How does a small protein grip a surface where greasy side chains, aromatic rings and charged groups lie side by side? Nonpolar atoms gain from being covered, while polar ones need new partners for the water they give up. That is the problem posed by this site on a GCN5-related N-acetyltransferase from Pyrolobus fumarii.

The target sequence is: MLRVKLLTGRHCCEHLIVTELREEHLREAYIVEVESFERPYPWEYFRFIAALSSGYSLIAICNGKIAGFVMAVPYEGGLAHIANMAVTPEYRRCKVGSALLSSIEYLLENNGFSLVFLETWVSNHAARRFYEAHGYRAIRIIPGYYEWGEAAVVYVKLLRQGIIGRDVPVLSGSL

The binder is a nanobody, which starts as: QVQLVESGGGLVQPGRSLRLSCAASGYTSRILYIAWYRQAPGKQRELVASIASSGGTAYADSVKGRFTISRDNGKNTVYLQMNSLKPEDTAVYYCNVPRGGYWGQGTQVTVSS

Predicted structure:
């Protein structure tokens, strides 16, 4: 069990805990999904991704409530895909996303993963700044990726030296 | 962009089987996640089964044990094997990717005496 505690706490989350996402957390974590996305995943698909990311999914608990989650799906060759990640709007300026991202990267690295990748829409400037600030690099644009017609930007981060240039799978026909 | 084309629907009697196919074309690479949905007349579209390229699968409760989703990643084709079909399985069946933007015509499955 991975735990993170913010020492200051006075402005945001006084007692932030990052821990494993388990079956009993799914309904509460889904509230964060619905609050965080204009087009949230259907409940059954949210559960599907959570099942695929078993062992590599985390929640952030802030003052006794789930404030965010991250779900990483492992792939062969040391690759991991962040398939879903969200922080409830109330806690976005409170480092919850950074704690989740750093914690999942640490967990993945310790389990032999060497490259993490993800996608977001090109106009999602907040998410793009967030990932870039954490060492992710944009490597590809996929035109017309999202149902509203917007392109996706694919980000990658190396957790270990020497893996640059590996084939990076993407959702929905990639190229 | 990617296009997904459904096929294999038809009219069958209760208790029979059908196999649906979802073929990808257009911009090609390995598709990580794909799912089958269905929409019955007057109802909302619902998720039926999903598969990741890593091999994991999940099913709606109404089809567990009767439907099997599978994938041929080398050809970007996903299948839905539907056994023990019931009248309530009657719907137009679609495949799509999570948060993908394209819904095709689908393939009609009708289960009737």
């Amino acid at each position: 069990m991975l735990r993170v505690k913010l020492l200051t706490g006075r402005h945001c989350c006084e007692h932030l805990i990052v821990t494993e996402l388990r079956e009993e957390h799914l309904r509460e974590a889904y509230i964060v999904e619905v609050e965080s996305f204009e087009r949230p995943y259907p409940w059954e698909y949210f559960r599907f991704i959570a099942a695929l990311s078993s062992g590599y999914s985390l929640i952030a608990i802030c003052n006794g409530k789930i404030a965010g989650f991250v779900m990483a799906v492992p792939y062969e060759g040391g690759l991991a895909h962040i398939a879903n990640m969200a922080v409830t709007p109330e806690y976005r300026r409170c480092k919850v996303g950074s704690a989740l991202l750093s914690s999942i990267e640490y967990l993945l690295e310790n389990n032999g993963f060497s490259l993490v990748f993800l996608e977001t829409w090109v106009s999602n400037h907040a998410a793009r700044r967030f990932y870039e600030a954490h060492g992710y690099r944009a490597i590809r644009i996929i035109p017309g990726y999202y149902e509203w017609g917007e392109a996706a930007v694919v980000y990658v981060k190396l957790l270990r030296q020497g893996i640059i240039g590996r084939d990076v799978p993407v959702l929905s026909g990639s190229l | 962009q990617v296009q997904l084309v459904e096929s294999g629907g038809g009219l069958v009697q209760p208790g029979r089987s059908l196999r649906l196919s979802c073929a990808a074309s257009g911009y090609t690479s390995r598709i990580l996640y794909i799912a089958w949905y269905r929409q019955a007349p007057g109802k909302q579209r619902e998720l039926v089964a999903s598969i990741a390229s890593s091999g994991g699968t999940a099913y709606a409760d109404s089809v567990k044990g009767r439907f099997t989703i599978s994938r041929d990643n080398g050809k970007n084709t996903v299948y839905l094997q539907m056994n023990s079909l019931k009248p309530e399985d009657t719907a137009v069946y679609y495949c799509n990717v999570p948060r993908g933007g394209y819904w095709g015509q689908g393939t009609q499955v009708t289960v009737s005496s």

Residues are numbered sequentially along each chain, without an antibody numbering scheme. All structures and binding effects described here come from prediction, not from laboratory measurement. Each design makes swaps in the binder and is compared with the parent, the best design up to that point.

What happens with Arg30Leu in the CDR1 loop and Ser53Leu in CDR2? Arg30 rests against the target's Pro169, and Ser53 only grazes its Tyr75. This design outperforms the starting nanobody in silico and becomes the parent. Leu30 settles among the target's Glu119, Ile142, Tyr145, Val154 and Val170, while Leu53 lies against Tyr75. Covering more nonpolar surface probably helps, though the credit cannot be divided between the swaps.

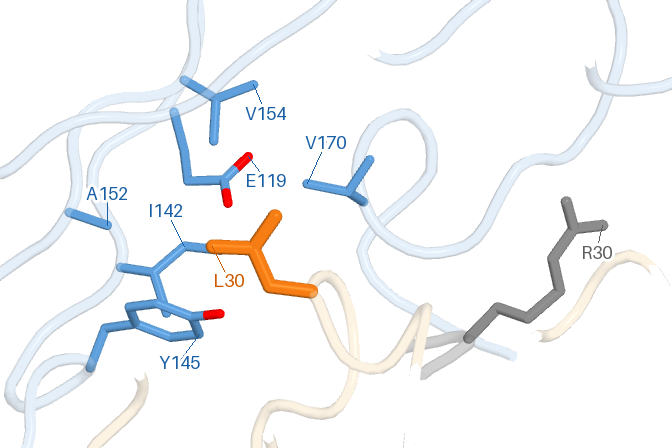
Arg30Leu is shown near the target's Ile142, Tyr145 and Val154, with the old binder laid onto the new pose, the old side chain gray, the new one orange and target residues blue. The close-ups each come from a single predicted structure, whose polar contacts are dashed; the description keeps to bonds found in a majority of the models.

How does Leu30Met fare together with Arg99Ile in CDR3? Leu30 occupies the patch just described, while Arg99 forms a salt bridge with the target's Glu33, hydrogen bonds to Tyr41 and Asn84, and touches Phe37. The modelled interaction gets weaker. Met30 keeps most of the leucine's neighbors, but Ile99 lies against the target's Glu119 and Tyr145 instead. Losing the arginine's polar partners may outweigh the new hydrogen bonds that appear elsewhere.

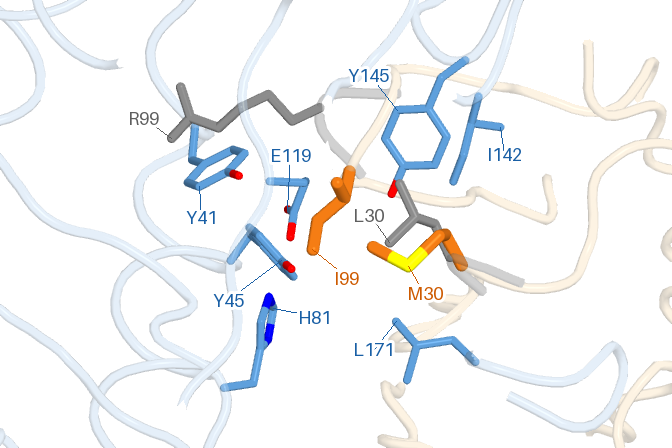
Leu30Met and Arg99Ile are shown with the target's Tyr41, Glu119, Ile142 and Tyr145.

What does Leu32Phe do in CDR1, where the leucine sits against the target's His81 and Phe117? The design is inferior by the score. Phe32 meets the same residues, and the binder's Ile31 even picks up the target's Leu175, so the contacts do not explain the loss. The larger, stiffer ring may simply fit less comfortably.

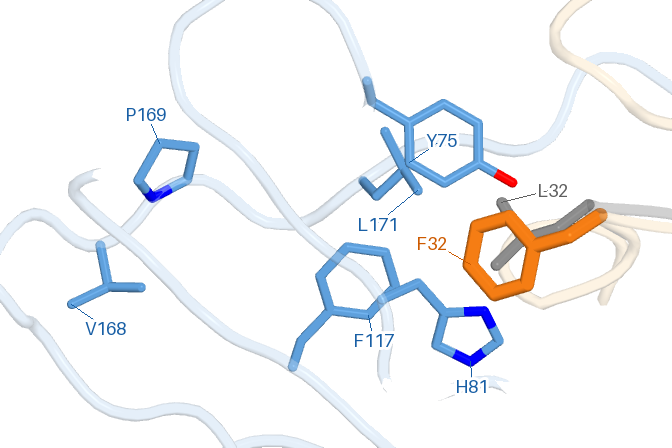
Leu32Phe is shown with the target's Tyr75, His81 and Phe117.

Suppose Leu30Ser is paired with Arg99Tyr: what follows? Leu30 covers the target's Ile142 patch, and Arg99 holds the salt bridge to Glu33. This design underperforms in silico by a wide margin. Ser30 merely brushes the target's Val170. Tyr99 hydrogen bonds to the target's Tyr41 and the backbone of Glu147, but it cannot form a salt bridge. The uncovered patch and the lost charge pair could both contribute.

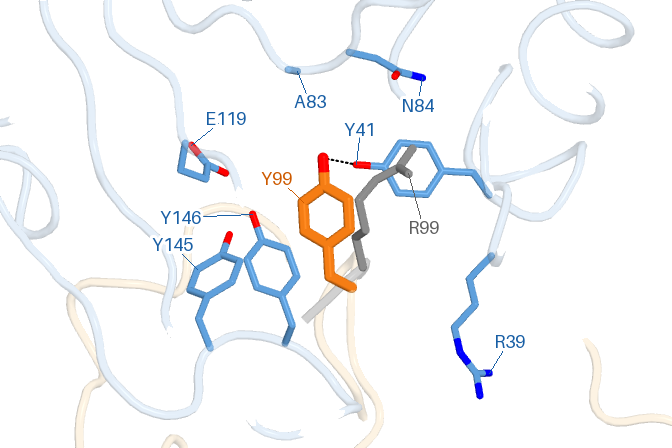
Arg99Tyr is shown with the target's Tyr41, Tyr145 and Tyr146.

What comes of Ser50Met and Leu53Pro, both in CDR2? Ser50 touches Phe48 on a target helix, and Leu53 touches Tyr75. The modelled interaction gets stronger, and this design becomes the parent. Met50 spreads across the target's Tyr45, Phe48, Ile49 and Leu52, while Pro53 stays on Tyr75. The pose shifts, giving up some CDR1 contacts and letting the binder's Ser54 hydrogen bond to the backbone of the target's Pro74. A long, flexible, nonpolar side chain plausibly suits this helix face, although this comparison cannot separate the swaps.

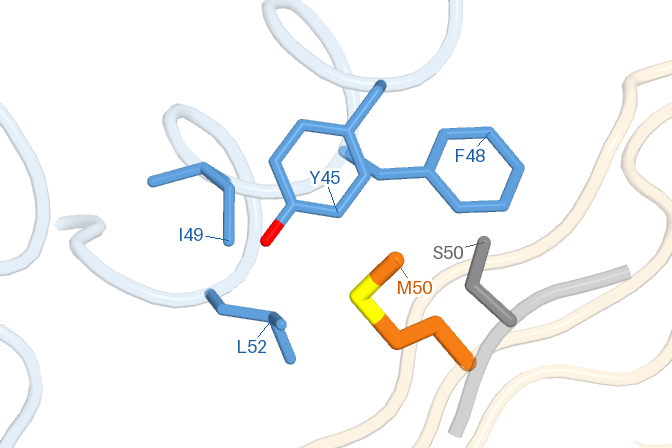
Ser50Met is shown with the target's Tyr45, Phe48, Ile49 and Leu52.

What is the effect of Tyr33Phe, which removes a hydroxyl from CDR1? Tyr33 nestles among the target's Ile49, Leu52, Val73 and His81 and hydrogen bonds to the histidine. By the score, the design is inferior. Phe33 keeps those neighbors and adds Ala83, but the hydrogen bond is gone, and the binder's Ala52 leaves the target's Leu52. A ring in this position may fit best when it also offers His81 a polar partner.

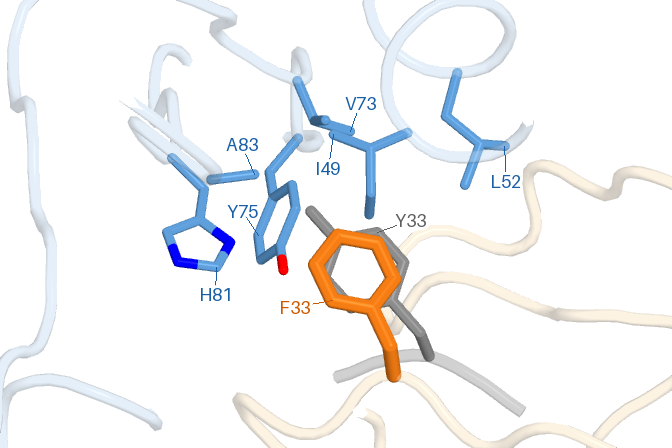
Tyr33Phe is shown with the target's Ile49, Leu52, Val73 and His81.

How about Tyr33Lys along with Gly56Leu in CDR2? Tyr33 fills that largely nonpolar pocket, and Gly56 lies at the fringe of the target's Leu52. The design falls far below the parent in silico. The prediction yields no trustworthy arrangement of the complex, so new contacts cannot be read. Burying a charge could be costly, as could adding bulk where a glycine was.

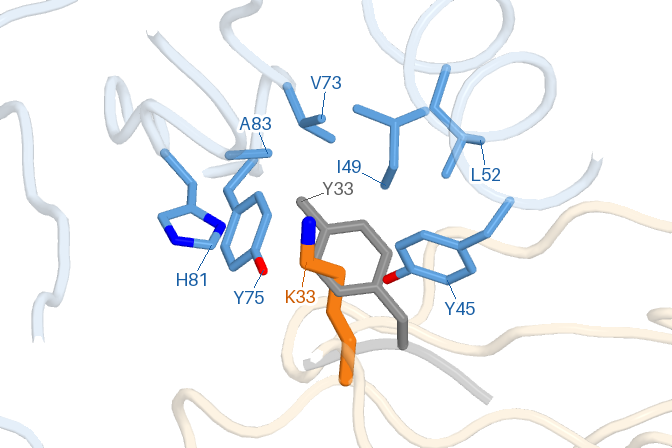
Tyr33Lys is shown with the target's Ile49, Leu52, Val73 and His81.

What if Tyr33Phe is combined with Arg99Lys? In this parent, Tyr33 hydrogen bonds to the target's His81 and Arg99 to its Tyr41. The modelled interaction weakens. Phe33 again stays in the pocket without the hydrogen bond, while Lys99 touches the target's Tyr41 and Tyr145 and forms a salt bridge with Glu119. Since Tyr33Phe is unfavorable alone, the lysine need not be to blame, but its salt bridge does not rescue the design.

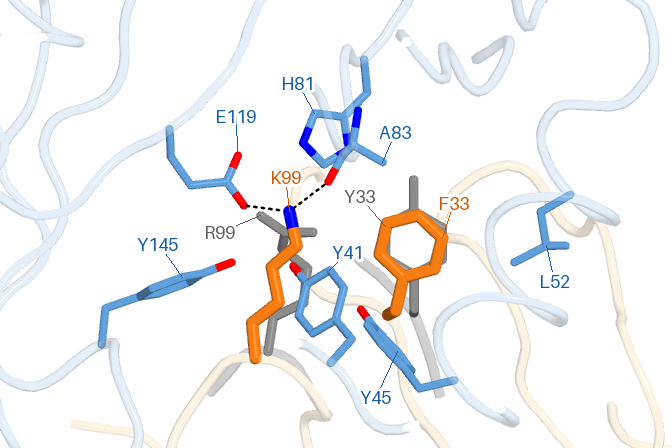
Arg99Lys and Tyr33Phe are shown with the target's Tyr41, His81, Glu119 and Tyr145.

Where do Tyr33Asp and Tyr102Arg lead? Tyr33 sits in its pocket, whereas Tyr102 in CDR3 hardly reaches the target's Gly144. The result is far inferior by the score. The pose shifts, Asp33 hydrogen bonds to the target's Tyr45, and Arg102 bonds to the backbone of Gly144. The short, charged aspartate abandons the pocket and the binder's Ser54 loses its bond to the target's Pro74, losses that the new polar contacts apparently cannot repay.

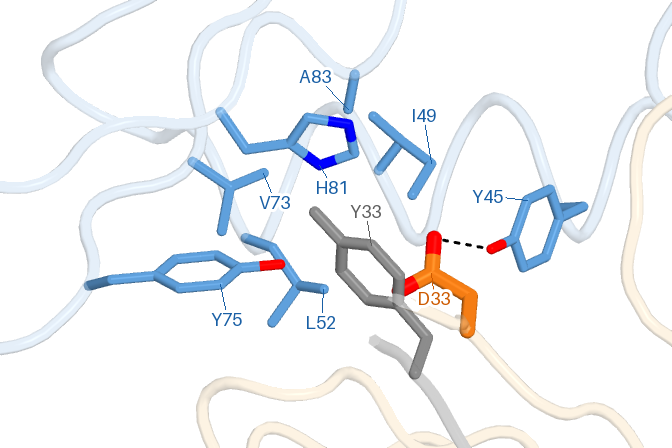
Tyr33Asp is shown with the target's Tyr45, Ile49, Leu52 and His81.

What happens when Met50Arg accompanies Arg99Leu? Met50 covers the target helix around Phe48, and Arg99 hydrogen bonds to the target's Tyr41. The modelled interaction gets much weaker, and no reliable placement of the binder emerges. A charge on a greasy helix face and a leucine unable to make the arginine's hydrogen bond are both plausible causes.

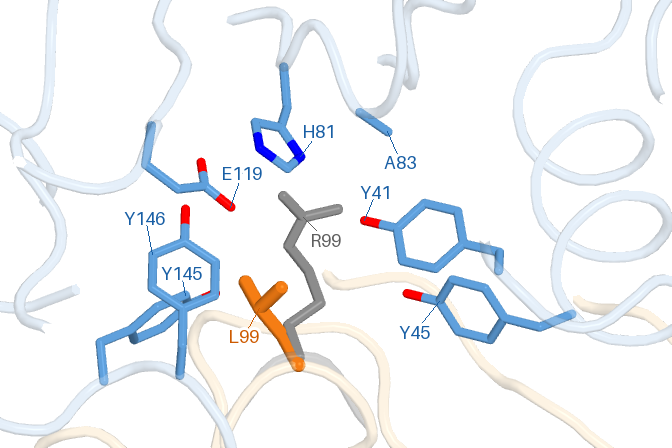
Arg99Leu is shown near the target's Tyr41, Glu119 and Tyr145, with the variant laid onto the earlier design's pose.

How does Met50Ser work out with Ala58Tyr, also in CDR2? Met50 spans the helix face, and Ala58 touches the target's Phe48 and Leu52. This design underperforms in silico. Of the target's residues, Ser50 and Tyr58 each reach only Phe48, and the pose shifts, breaking the bond from the binder's Ser54 to the target's Pro74. A ring added nearby seems unable to replace the methionine's coverage.

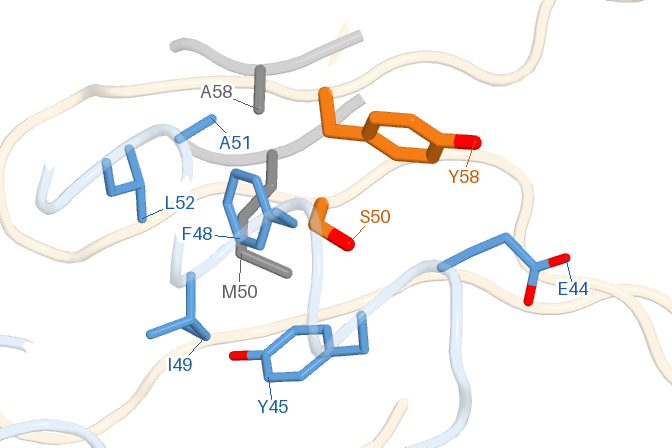
Met50Ser and Ala58Tyr are shown with the target's Tyr45, Phe48, Ile49 and Leu52.

What about Tyr33Ile, given the tyrosine's contacts with the target's Ile49, Leu52, Val73 and His81? The design is about level by the score, and the parent stays. Ile33 touches only Leu52, but the binder's Pro98 and Gly101 gain backbone hydrogen bonds to the target's Tyr145, and its framework residue Leu47 meets the target's Tyr45. These gains may offset the loss. The bond to His81 is thus dispensable in at least one arrangement.

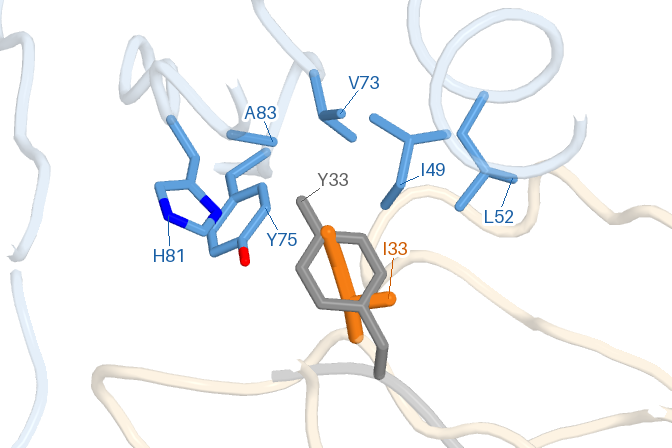
Tyr33Ile is shown with the target's Ile49, Leu52, Val73 and His81.

And what does Tyr33Arg do in the same pocket beside the target's His81? The modelled interaction becomes far weaker. Arg33 still hydrogen bonds to His81, yet it loses the packing against Ile49, Leu52 and Val73. Every design with a charge at this position has dropped sharply, and here the swap stands alone. The likely lesson is that this pocket tolerates charge poorly, even when a hydrogen bond is available.

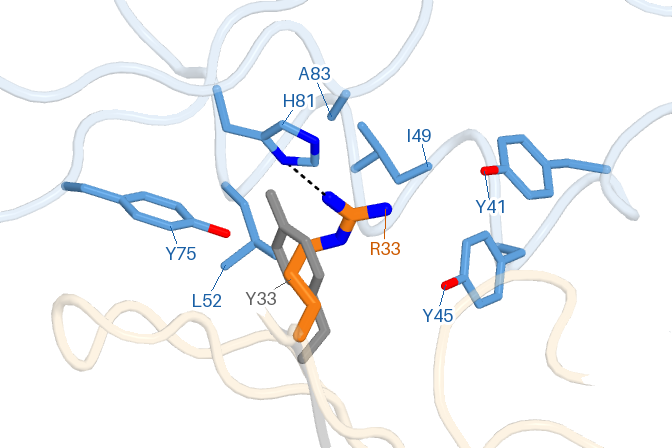
Tyr33Arg is shown with the target's Ile49, Leu52, Tyr75 and His81.

What results from Ala58Gly with Arg99Gly? Ala58 rests on the target's Phe48 and Leu52, and Arg99 bonds to its Tyr41. In silico, the design underperforms badly. Both glycines only skim the target, and in the shifted pose the binder's Tyr33 loses the target's Val73 while Ser54 loses its hydrogen bond. Removing these side chains probably costs both contact and rigidity, since glycine loosens a backbone.

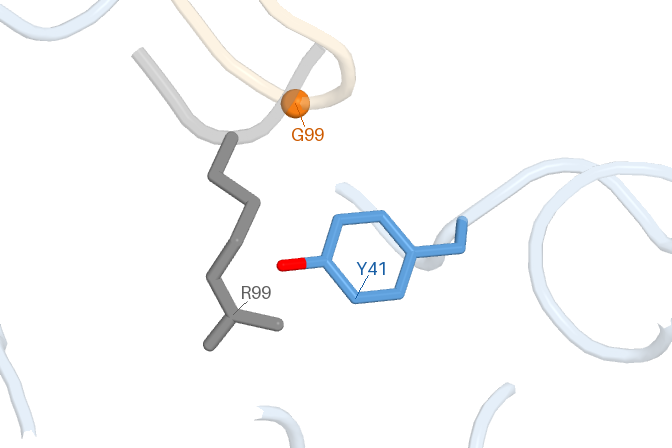
Arg99Gly is shown near the target's Tyr41, with the old binder laid onto the new pose.

How do Ser29Lys in CDR1 and Gly101Trp in CDR3 play out? Ser29 brushes the target's Ser174 and Leu175, and Gly101 brushes its Glu147. The modelled interaction is essentially unchanged, so neither swap is kept. Lys29 remains at the margin, and Trp101 leans on Glu147. A large ring probably gains little from lying on a charged residue at the rim.

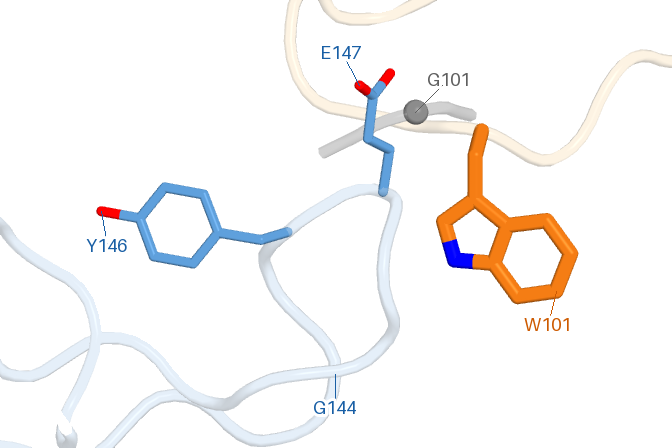
Gly101Trp is shown with the target's Gly144, Tyr146 and Glu147.

What does Pro53Leu bring, where the proline lies against the target's Tyr75? The design is superior by the score and becomes the parent. Leu53 makes only glancing contact with Tyr75, though the binder's Leu32 regains the target's His81. The benefit may be indirect, with the loop freed from proline's constraint. This design differs from the earlier Leu53 parent only by Ser50Met, so the methionine can now be credited with a gain of its own.

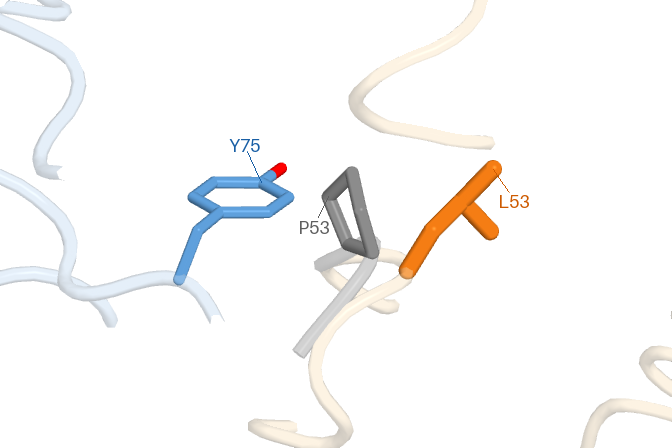
Pro53Leu is shown with the target's Tyr75.

What follows from Gly100Arg in CDR3, where the glycine scarcely meets the target's Tyr145? It outperforms the parent in silico and takes its place. Arg100 lies along Tyr145 and hydrogen bonds to its backbone. Arginine likely suits this spot because its long stem can cover part of the tyrosine while its polar groups find a partner.

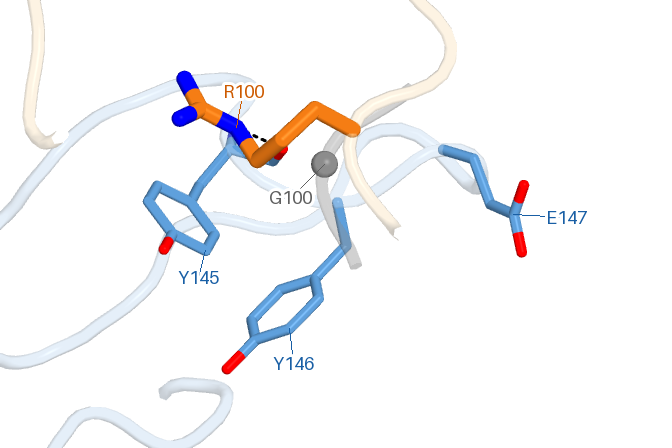
Gly100Arg is shown with the target's Tyr145, Tyr146 and Glu147.

What is the effect of Tyr59Asp in CDR2, where the tyrosine is in faint contact with the target's Arg47 and Phe48? The design performs about the same in silico, and the swap is not carried forward. Asp59 stays equally peripheral and forms no salt bridge with Arg47, probably because the opposite charges are not placed to meet.

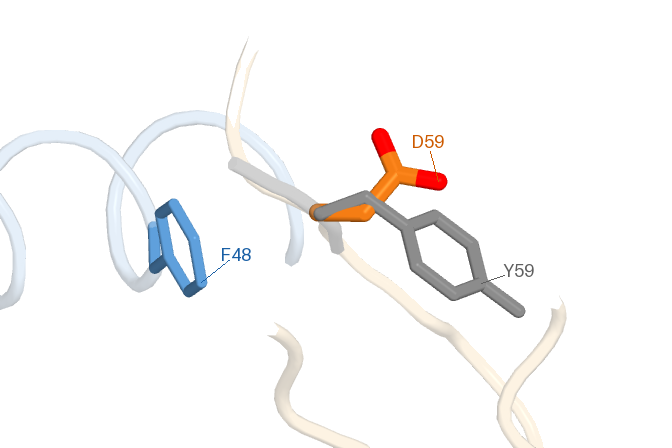
Tyr59Asp is shown with the target's Phe48.

The best design overall carries Arg30Leu, Ser50Met, Ser53Leu and Gly100Arg. It is far superior to the starting nanobody by the score, and its interface is predicted with confidence.

Its sequence is: QVQLVESGGGLVQPGRSLRLSCAASGYTSLILYIAWYRQAPGKQRELVAMIALSGGTAYADSVKGRFTISRDNGKNTVYLQMNSLKPEDTAVYYCNVPRRGYWGQGTQVTVSS

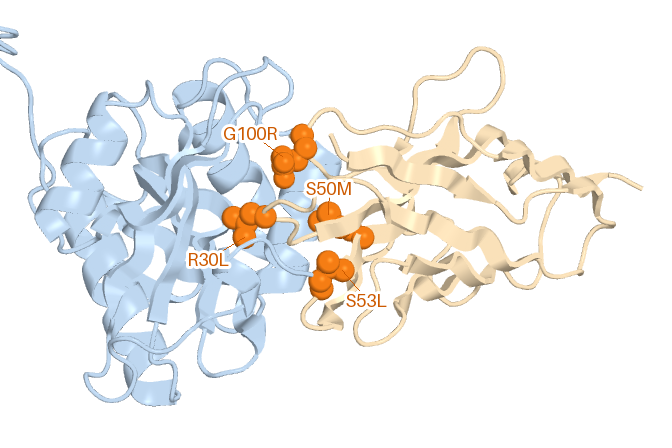
The whole final complex is shown with the target pale blue, the binder pale orange and the side chains that differ from the start as orange spheres.

What, then, does this target want from a binder? The predictions favor a nonpolar core: methionine at binder position 50 across the target's Tyr45, Phe48, Ile49 and Leu52, supported by the binder's Leu47, Ala52 and Ala58. At position 33 they favor an uncharged side chain, with tyrosine both filling the pocket and bonding to the target's His81, although isoleucine does about as well. Leucine suits position 30 against the target's Ile142 and Tyr145, is preferred to phenylalanine at 32 against His81 and Phe117, and is preferred to proline at 53.

Beside that core, the predictions favor arginines in CDR3. Arg100 engages the target's Tyr145, while Arg99 ends up against Tyr41 and Tyr45 with a salt bridge to Glu147. Every design replacing Arg99 does worse, though always with a second swap present. The changes to avoid are a charge at position 33 and, on the evidence of paired swaps, a charge at 50 or the loss of nonpolar bulk at 30 and 50. Adding size or charge at the loosely engaged positions 29, 59 and 101 brings no predicted gain.